The target is a sulfotransferase domain-containing protein from a viral metagenome.

Target sequence: MYIHLNLLGPYNSGTNIINNLLIKSFNDEIKYEGTIHIWKHSINLKDIEKSIKNNKDTLFVVVYRPLYSWFKSMEKEKYDIIWDKKIDSEITFSKIKFKNIIELYEEYYRMYKYLIETYENVICLEYYKICDINISYNYITQKVKPFNIDLLDTDSYNKILNTRSKKHGYPVNNSQEALDKKKILDEEQQEDFPINYDIVNFYEEEI

Starting nanobody, numbered sequentially along the chain: EVQLVESGGGVVQPGGSLRLSCVASRIFVRIKVMAWYRQTPGNQRDWLATIFSSGSTLYADSVKGRFTVSRDNAKNTVYLQMNSLRPEDTALYYCRDVKRGYWGQGTLVTVSS

The two are predicted to dock like this:
């Protein structure tokens, strides 16, 4: 039985909104206690793997956010990352140097792809599917129900979702037209980035 | 592409038993987390059971104690043993690769006298 959650994702991937949504939306058997086992922004594969192996009652949830919208959020708030906010400039995080911010993104999601493929208690949630109120409830339900995790009723869930989405730059209750425009923009800008699409596209499995 | 094939459905009387099978079509694809669902006309698919690569299992309350999920990793196959069947268990039964999101085409179970 899964009784804990541990979010994983880079800064600005939506881990805060998803954390707040999940801790308020699940039944009494889910107890999120913050970073219970491993820091959600860790890029240390060995430490993350050790945490996953040692905590079989924990569901680890990777948050996927497309590169362009993530980059724009990083430009606004880089936190403790050493970076001049230019796409091709060197960036230092956790005492590790990366050639540019795209390499940092690729290293995160390469690591997450491996974890999702390797461990049964690691799943992925896509930021924009959570933000789309028309599909969010069913999307999350399908992702967590096989782990015997239930959401509140649809109306209660949507109230929580609407409250949380206003704290980020991409409101969850945007019309489908607005969300589609953001997704198209991410896709178009992604063609200009030197990124390995196989690494970042594995999350789009059909339901 | 992974293709899932359910089999073992049929007609059985109340109190009877059936064993369903779900085979993944590509031999080299290891199944990590597999689940069984069922669907009646006009309703959403209901989750029934999950089996993990470790052999650990989870069950919906509606089938706990009557249904048993098991796996044979060498055959890339998952089973659902259904005992003490009731008319309300009549449904189209699906297996699902939870991590990849793939569904089988379903196998029909009818429980009637």
């Amino acid at each position: 039985m899964y009784i804990h959650l541990n979010l994983l994702g880079p800064y600005n991937s939506g881990t805060n909104i998803i954390n707040n949504l999940l801790i308020k939306s699940f039944n009494d058997e889910i107890k999120y206690e913050g970073t219970i086992h491993i820091w959600k922004h860790s890029i240390n594969l060995k430490d993350i793997e050790k945490s996953i192996k040692n905590n079989k009652d924990t569901l680890f949830v990777v948050v996927y956010r497309p590169l362009y919208s993530w980059f724009k959020s990083m430009e606004k708030e880089k936190y403790d990352i050493i970076w001049d906010k230019k796409i091709d400039s060197e960036i230092t995080f956790s005492k590790i140097k990366f050639k540019n911010i795209i390499e940092l993104y690729e290293e995160y999601y390469r690591m997450y792809k491996y974890l999702i493929e390797t461990y049964e208690n690691v799943i992925c949630l896509e930021y924009y599917k959570i933000c789309d109120i028309n599909i969010s409830y069913n999307y999350i339900t399908q992702k967590v129900k096989p782990f015997n995790i239930d959401l509140l009723d649809t109306d209660s869930y949507n109230k929580i979702l609407n409250t949380r989405s206003k704290k980020h730059g991409y409101p969850v209750n945007n019309s489908q037209e607005a969300l589609d425009k953001k997704k198209i923009l991410d896709e178009e800008q992604q063609e200009d980035f030197p990124i390995n699409y196989d690494i970042v596209n594995f999350y789009e499995e059909e339901i | 592409e992974v293709q899932l094939v359910e089999s073992g459905g049929g007609v059985v009387q109340p109190g009877g038993s059936l064993r369903l099978s779900c085979v993944a079509s590509r031999i080299f694809v290891r199944i990590k987390v597999m689940a069984w669902y069922r669907q009646t006309p006009g309703n959403q698919r209901d989750w029934l059971a999950t089996i993990f690569s470790s052999g650990s299992t989870l069950y919906a309350d509606s089938v706990k104690g009557r249904f048993t999920v098991s796996r044979d990793n060498a055959k890339n196959t998952v089973y659902l043993q259904m005992n003490s069947l009731r008319p309300e268990d009549t449904a189209l039964y699906y297996c699902r690769d939870v991590k990849r999101g793939y569904w089988g085409q379903g196998t029909l179970v009818t429980v009637s006298s």

All structures, and all judgments of whether a substitution strengthens, weakens or preserves binding, are computed rather than measured.

Trial 1 makes S53R in the starting nanobody, the initial template. Ser53, in CDR2, hydrogen-bonds to target Glu120 through both backbone and side chain. Set against the template, the variant is predicted to be a far weaker binder. No reliable pose emerges; arginine may be hard to accommodate here despite its complementary charge.

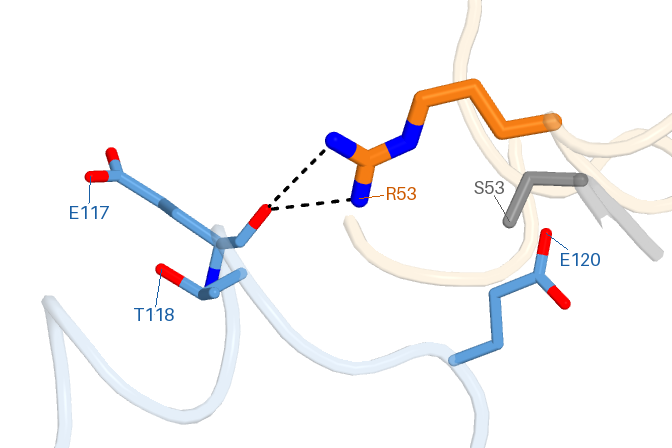
S53R near target Glu117, Thr118 and Glu120, with the old side chain gray, the new one orange and target residues blue. Only one of the repeated predictions is pictured each time, with dashes for its possible hydrogen bonds; the text counts only contacts that most of the models share.

Trial 2 combines S53R with F52K, replacing a CDR2 ring that rests against target Glu120 and Phe147. The pair is predicted to hurt binding severely. The complex is uncertain, and since S53R alone is already damaging, the lysine's effect is unknown.

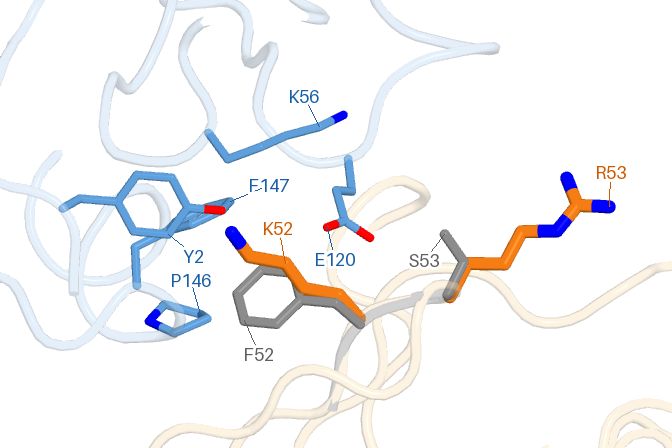
F52K and S53R laid onto the template's pose, near target Glu120, Pro146 and Phe147.

Trial 3 makes R100H in CDR3, where Arg100 only grazes target Glu205. In this variant, predicted recognition of the target improves, and it becomes the template. His100 brushes target Glu204, while binder Lys32 gains packing against target Glu120, so the benefit may be indirect.

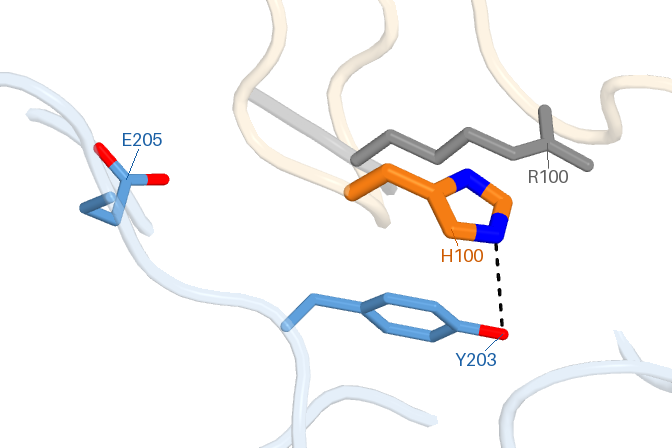
R100H near target Tyr203 and Glu205.

Trial 4 makes T50I in CDR2. Thr50 lies against target Pro146 and hydrogen-bonds to its backbone. Computed binding is greatly impaired, with no dependable pose. Isoleucine is larger and lacks the hydroxyl, so it probably crowds this target loop while giving up the bond.

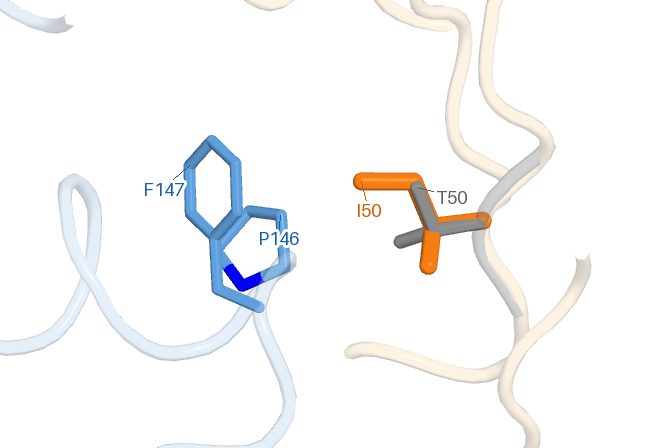
T50I laid onto the template's pose, beside target Pro146 and Phe147.

Trial 5 pairs K32G with F52Y. Lys32, in CDR1, contacts target Thr118 and Glu120, while binder Phe52 meets target Tyr2, Glu120 and Phe147. The variant is expected to bind far more weakly than the template, and its placement is unresolved. Either lost lysine packing or the added hydroxyl could be responsible.

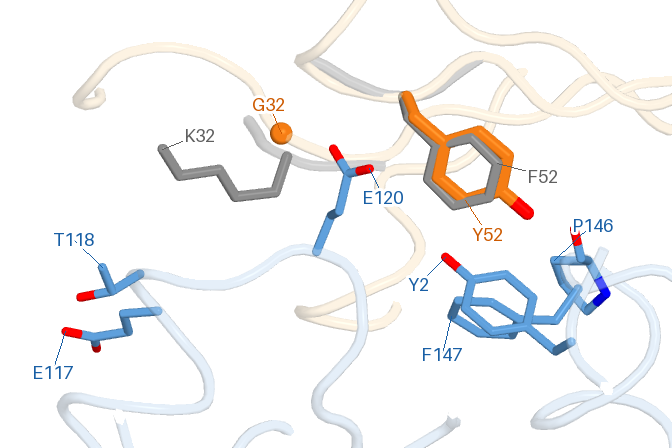
K32G and F52Y laid onto the template's pose, near target Tyr2, Thr118, Glu120 and Phe147.

Trial 6 combines F52G, at the same ring, with H100R, where histidine lightly touches target Glu204. Together they are predicted to hurt binding greatly, and no trustworthy pose results. The reversion undoes an earlier gain and glycine presumably leaves a gap beside target Phe147, but their shares cannot be separated.

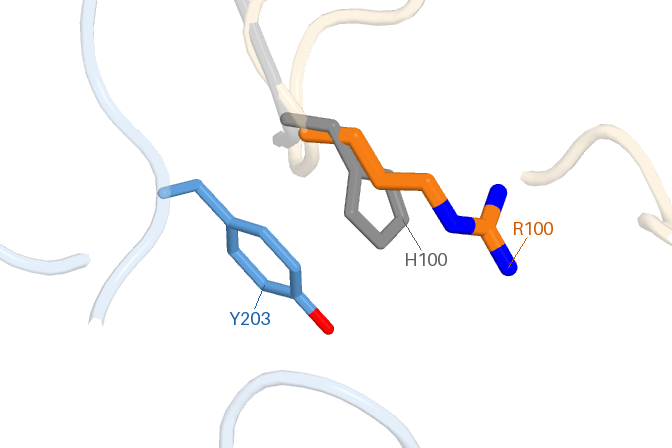
H100R laid onto the template's pose, near target Tyr203.

Trial 7 makes R96Q in CDR3, where arginine hydrogen-bonds to the backbone of target Gln142. Modelled recognition is about equal to that of the template, which is retained. Gln96 only skims target Gln142 and Pro146, and binder Lys32 loses its packing against target Glu120. The arginine's bond therefore seems dispensable.

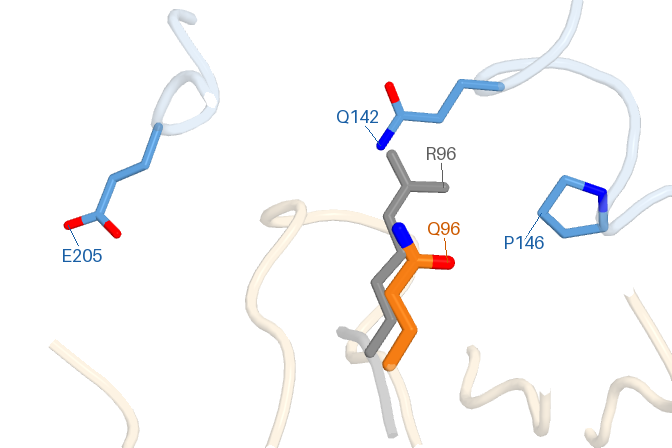
R96Q near target Gln142, Pro146 and Glu205.

Trial 8 makes G101K in CDR3, where glycine has marginal contact with target Glu205 and Glu206. Predicted binding is impaired, and the pose is uncertain. The acidic neighbors might seem to suit lysine, so the contacts do not explain the loss.

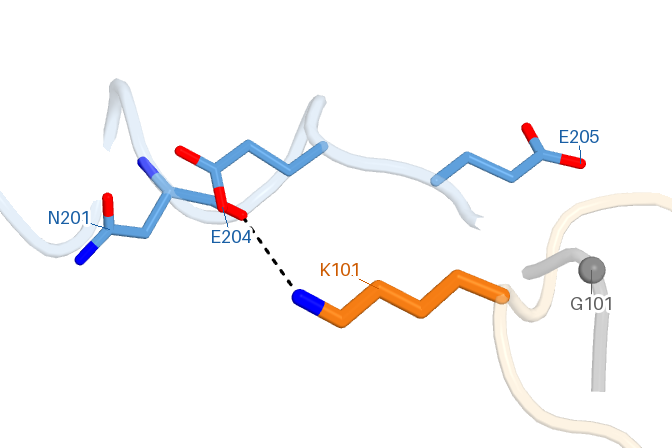
G101K near target Asn201, Glu204 and Glu205.

Trial 9 makes S53G, at the serine whose hydroxyl bonds to target Glu120. Compared with the template, the variant is modelled as a far weaker binder. It has no reliable placement, perhaps because glycine both removes the bond and loosens CDR2.

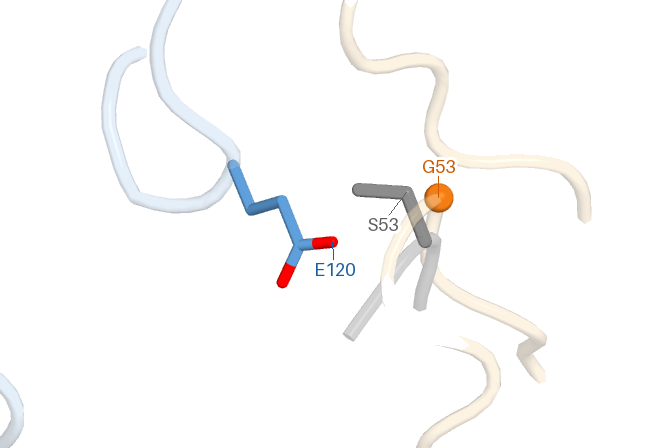
S53G beside target Glu120.

Trial 10 makes K99F in CDR3. Lys99 hydrogen-bonds to the target backbone at Ile116, Tyr119 and Val122, and lies against target Ile116 and Ile123. This substitution is predicted to hurt binding severely, leaving no credible pose. A phenyl ring cannot donate hydrogen bonds, which these backbone carbonyls probably require.

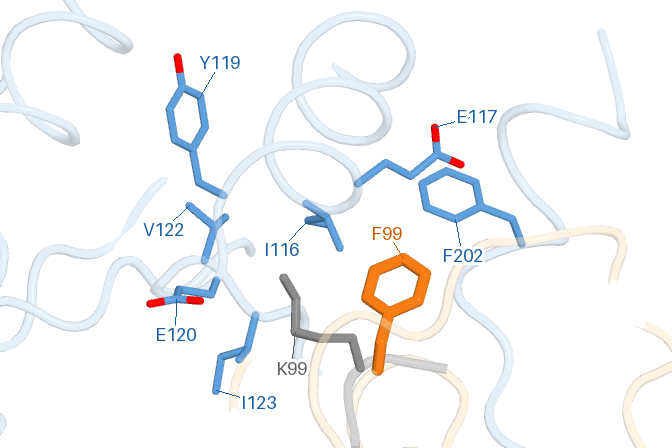
K99F among target Ile116, Tyr119, Val122 and Ile123.

Trial 11 pairs V29P with G101N. Val29, in CDR1, has no stable target contact, and binder Gly101 grazes target Glu205 and Glu206. Predicted recognition improves over the template, and both substitutions are carried forward. Pro29 likewise makes no lasting contact, and Asn101 just reaches target Gln142. These contacts explain little; either substitution might favor a useful loop shape.

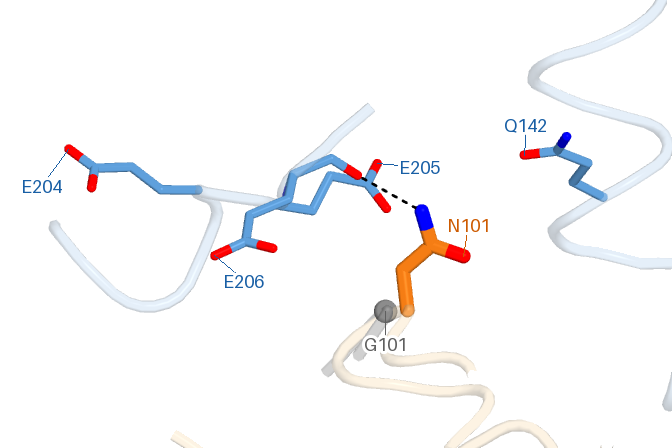
G101N near target Gln142, Glu205 and Glu206.

Trial 12 makes K99N, replacing the lysine bonded to the target backbone at Ile116, Tyr119 and Val122. Computed binding is improved, and the variant becomes the template. Asn99 bonds to the backbone of target Glu120 and Val122, and the pose shifts. Binder Ala35 now meets target Pro146, and framework Tyr37 packs against target Gln142 and bonds to its backbone. Binder Trp47, Phe52 and Ser54 lose contacts with target Asn148, Tyr2 and Glu120, respectively. The shorter amide plausibly preserves backbone recognition while letting the nanobody settle differently.

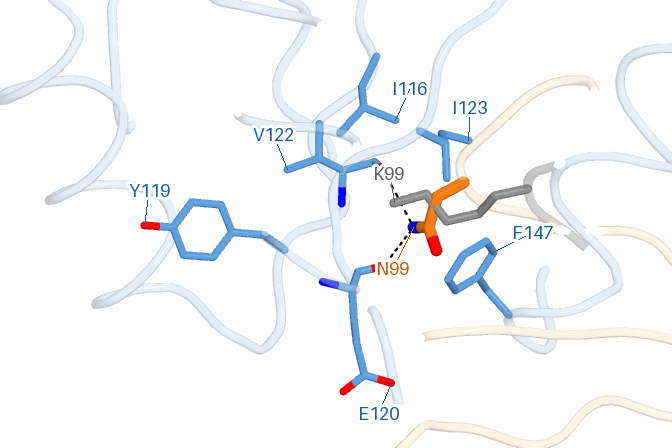
K99N among target Ile116, Tyr119, Glu120 and Val122.

Trial 13 makes S53L, where serine holds target Glu120 through backbone and side chain. The variant is predicted to be a roughly equivalent binder and is not adopted. Leu53 keeps the backbone bond, suggesting that the hydroxyl is expendable in this pose. Arginine and glycine were tested on earlier templates, so the contrast may reflect either the side chain or its surroundings.

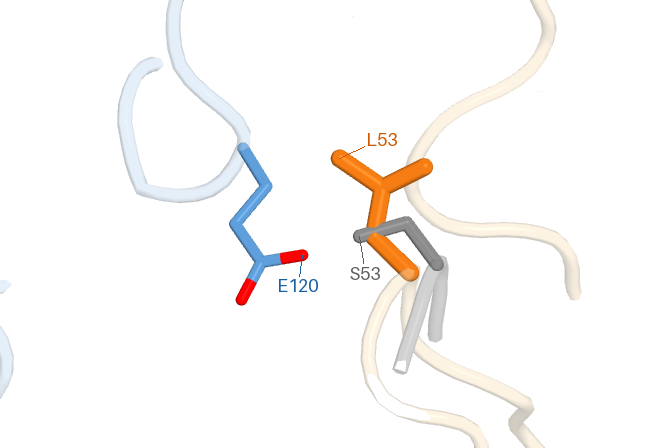
S53L beside target Glu120.

Trial 14 combines K32M and V33R in CDR1. Lys32 now lies along target residues Glu117 to Glu120 and bonds to the target backbone at Ile116 and Glu117, while binder Val33 contacts target Glu120 and Phe147. The pair is expected to hurt binding greatly, and no firm pose is found. Methionine cannot replace lysine's hydrogen bonds and arginine may overfill valine's space, but neither is tested alone.

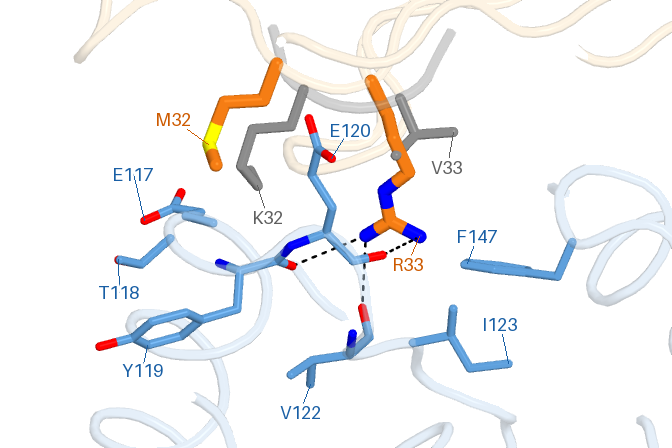
K32M and V33R near target Glu117, Thr118, Glu120 and Phe147.

Trial 15 makes N99S, at the asparagine bonded to the backbone of target Glu120 and Val122. Predicted recognition is far poorer than in the template. Ser99 merely brushes target Ile116. Binder His100 gains contact with target Glu117, but it and binder Val98 lose their backbone bonds to target Lys143, and binder Tyr37 loses its packing against target Gln142. Serine is probably too short to reach the backbone that lysine and asparagine engage.

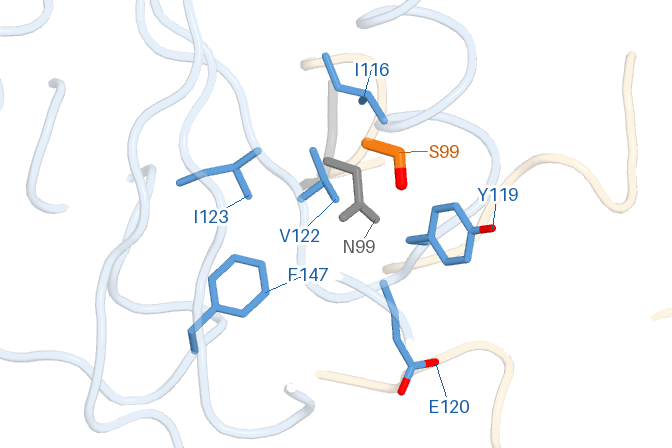
N99S among target Ile116, Glu120 and Val122.

Trial 16 pairs A35F with H100Y. Binder Ala35 sits against target Pro146, while binder His100 contacts target Ile116 and Phe202 and bonds through its backbone to target Lys143. Modelled binding is greatly impaired, without a dependable pose. Either larger ring could crowd the interface.

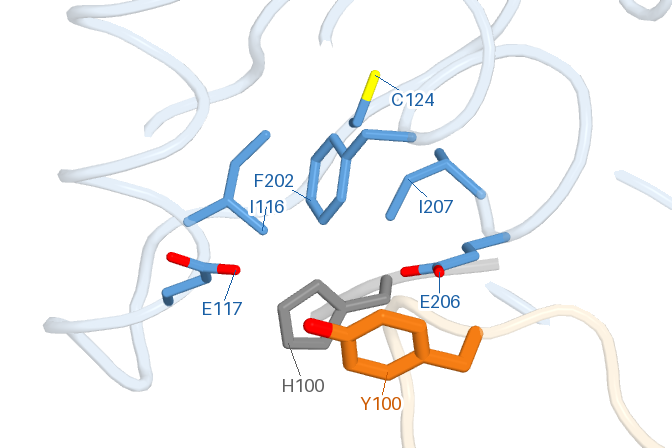
H100Y laid onto the template's pose, near target Ile116, Glu117 and Phe202.

The best design carries V29P, K99N, R100H and G101N. It is predicted to bind far better than the starting nanobody, and its interface is modelled with confidence.

Final sequence: EVQLVESGGGVVQPGGSLRLSCVASRIFPRIKVMAWYRQTPGNQRDWLATIFSSGSTLYADSVKGRFTVSRDNAKNTVYLQMNSLRPEDTALYYCRDVNHNYWGQGTLVTVSS

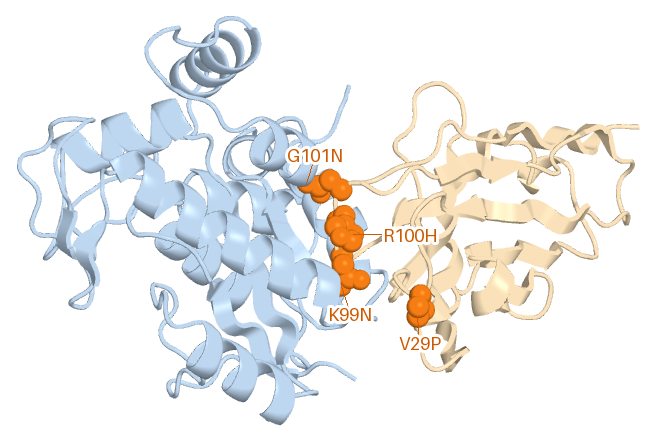
The final complex, with the target pale blue, the binder pale orange and side chains that differ from the start as orange spheres.

The predictions favor a binder that hydrogen-bonds to the target backbone between Ile116 and Val122 while closely covering the target's Pro146 and Phe147. For the first patch, binder position 99 needs a hydrogen-bond donor with enough reach, asparagine ahead of lysine, supported by Lys32 and the backbone of position 53. For the second, the favored binder keeps the small, hydroxyl-bearing Thr50, surrounded by compact Val33 and Ala35 and hydrophobic Trp47, Phe52, Leu58 and Val98, although none of these neighbors is tested alone.

Histidine is favored over arginine at binder position 100, where it ends up against target Ile116 and Phe202. Next to it, the neutral, polar Asn101 finally bonds to target Glu126, Lys143 and the backbone of Tyr203. The predictions disfavor phenylalanine or serine at 99, isoleucine at 50 and glycine at 53. They also disfavor adding positive charge at 53 or 101 simply because target glutamates lie nearby.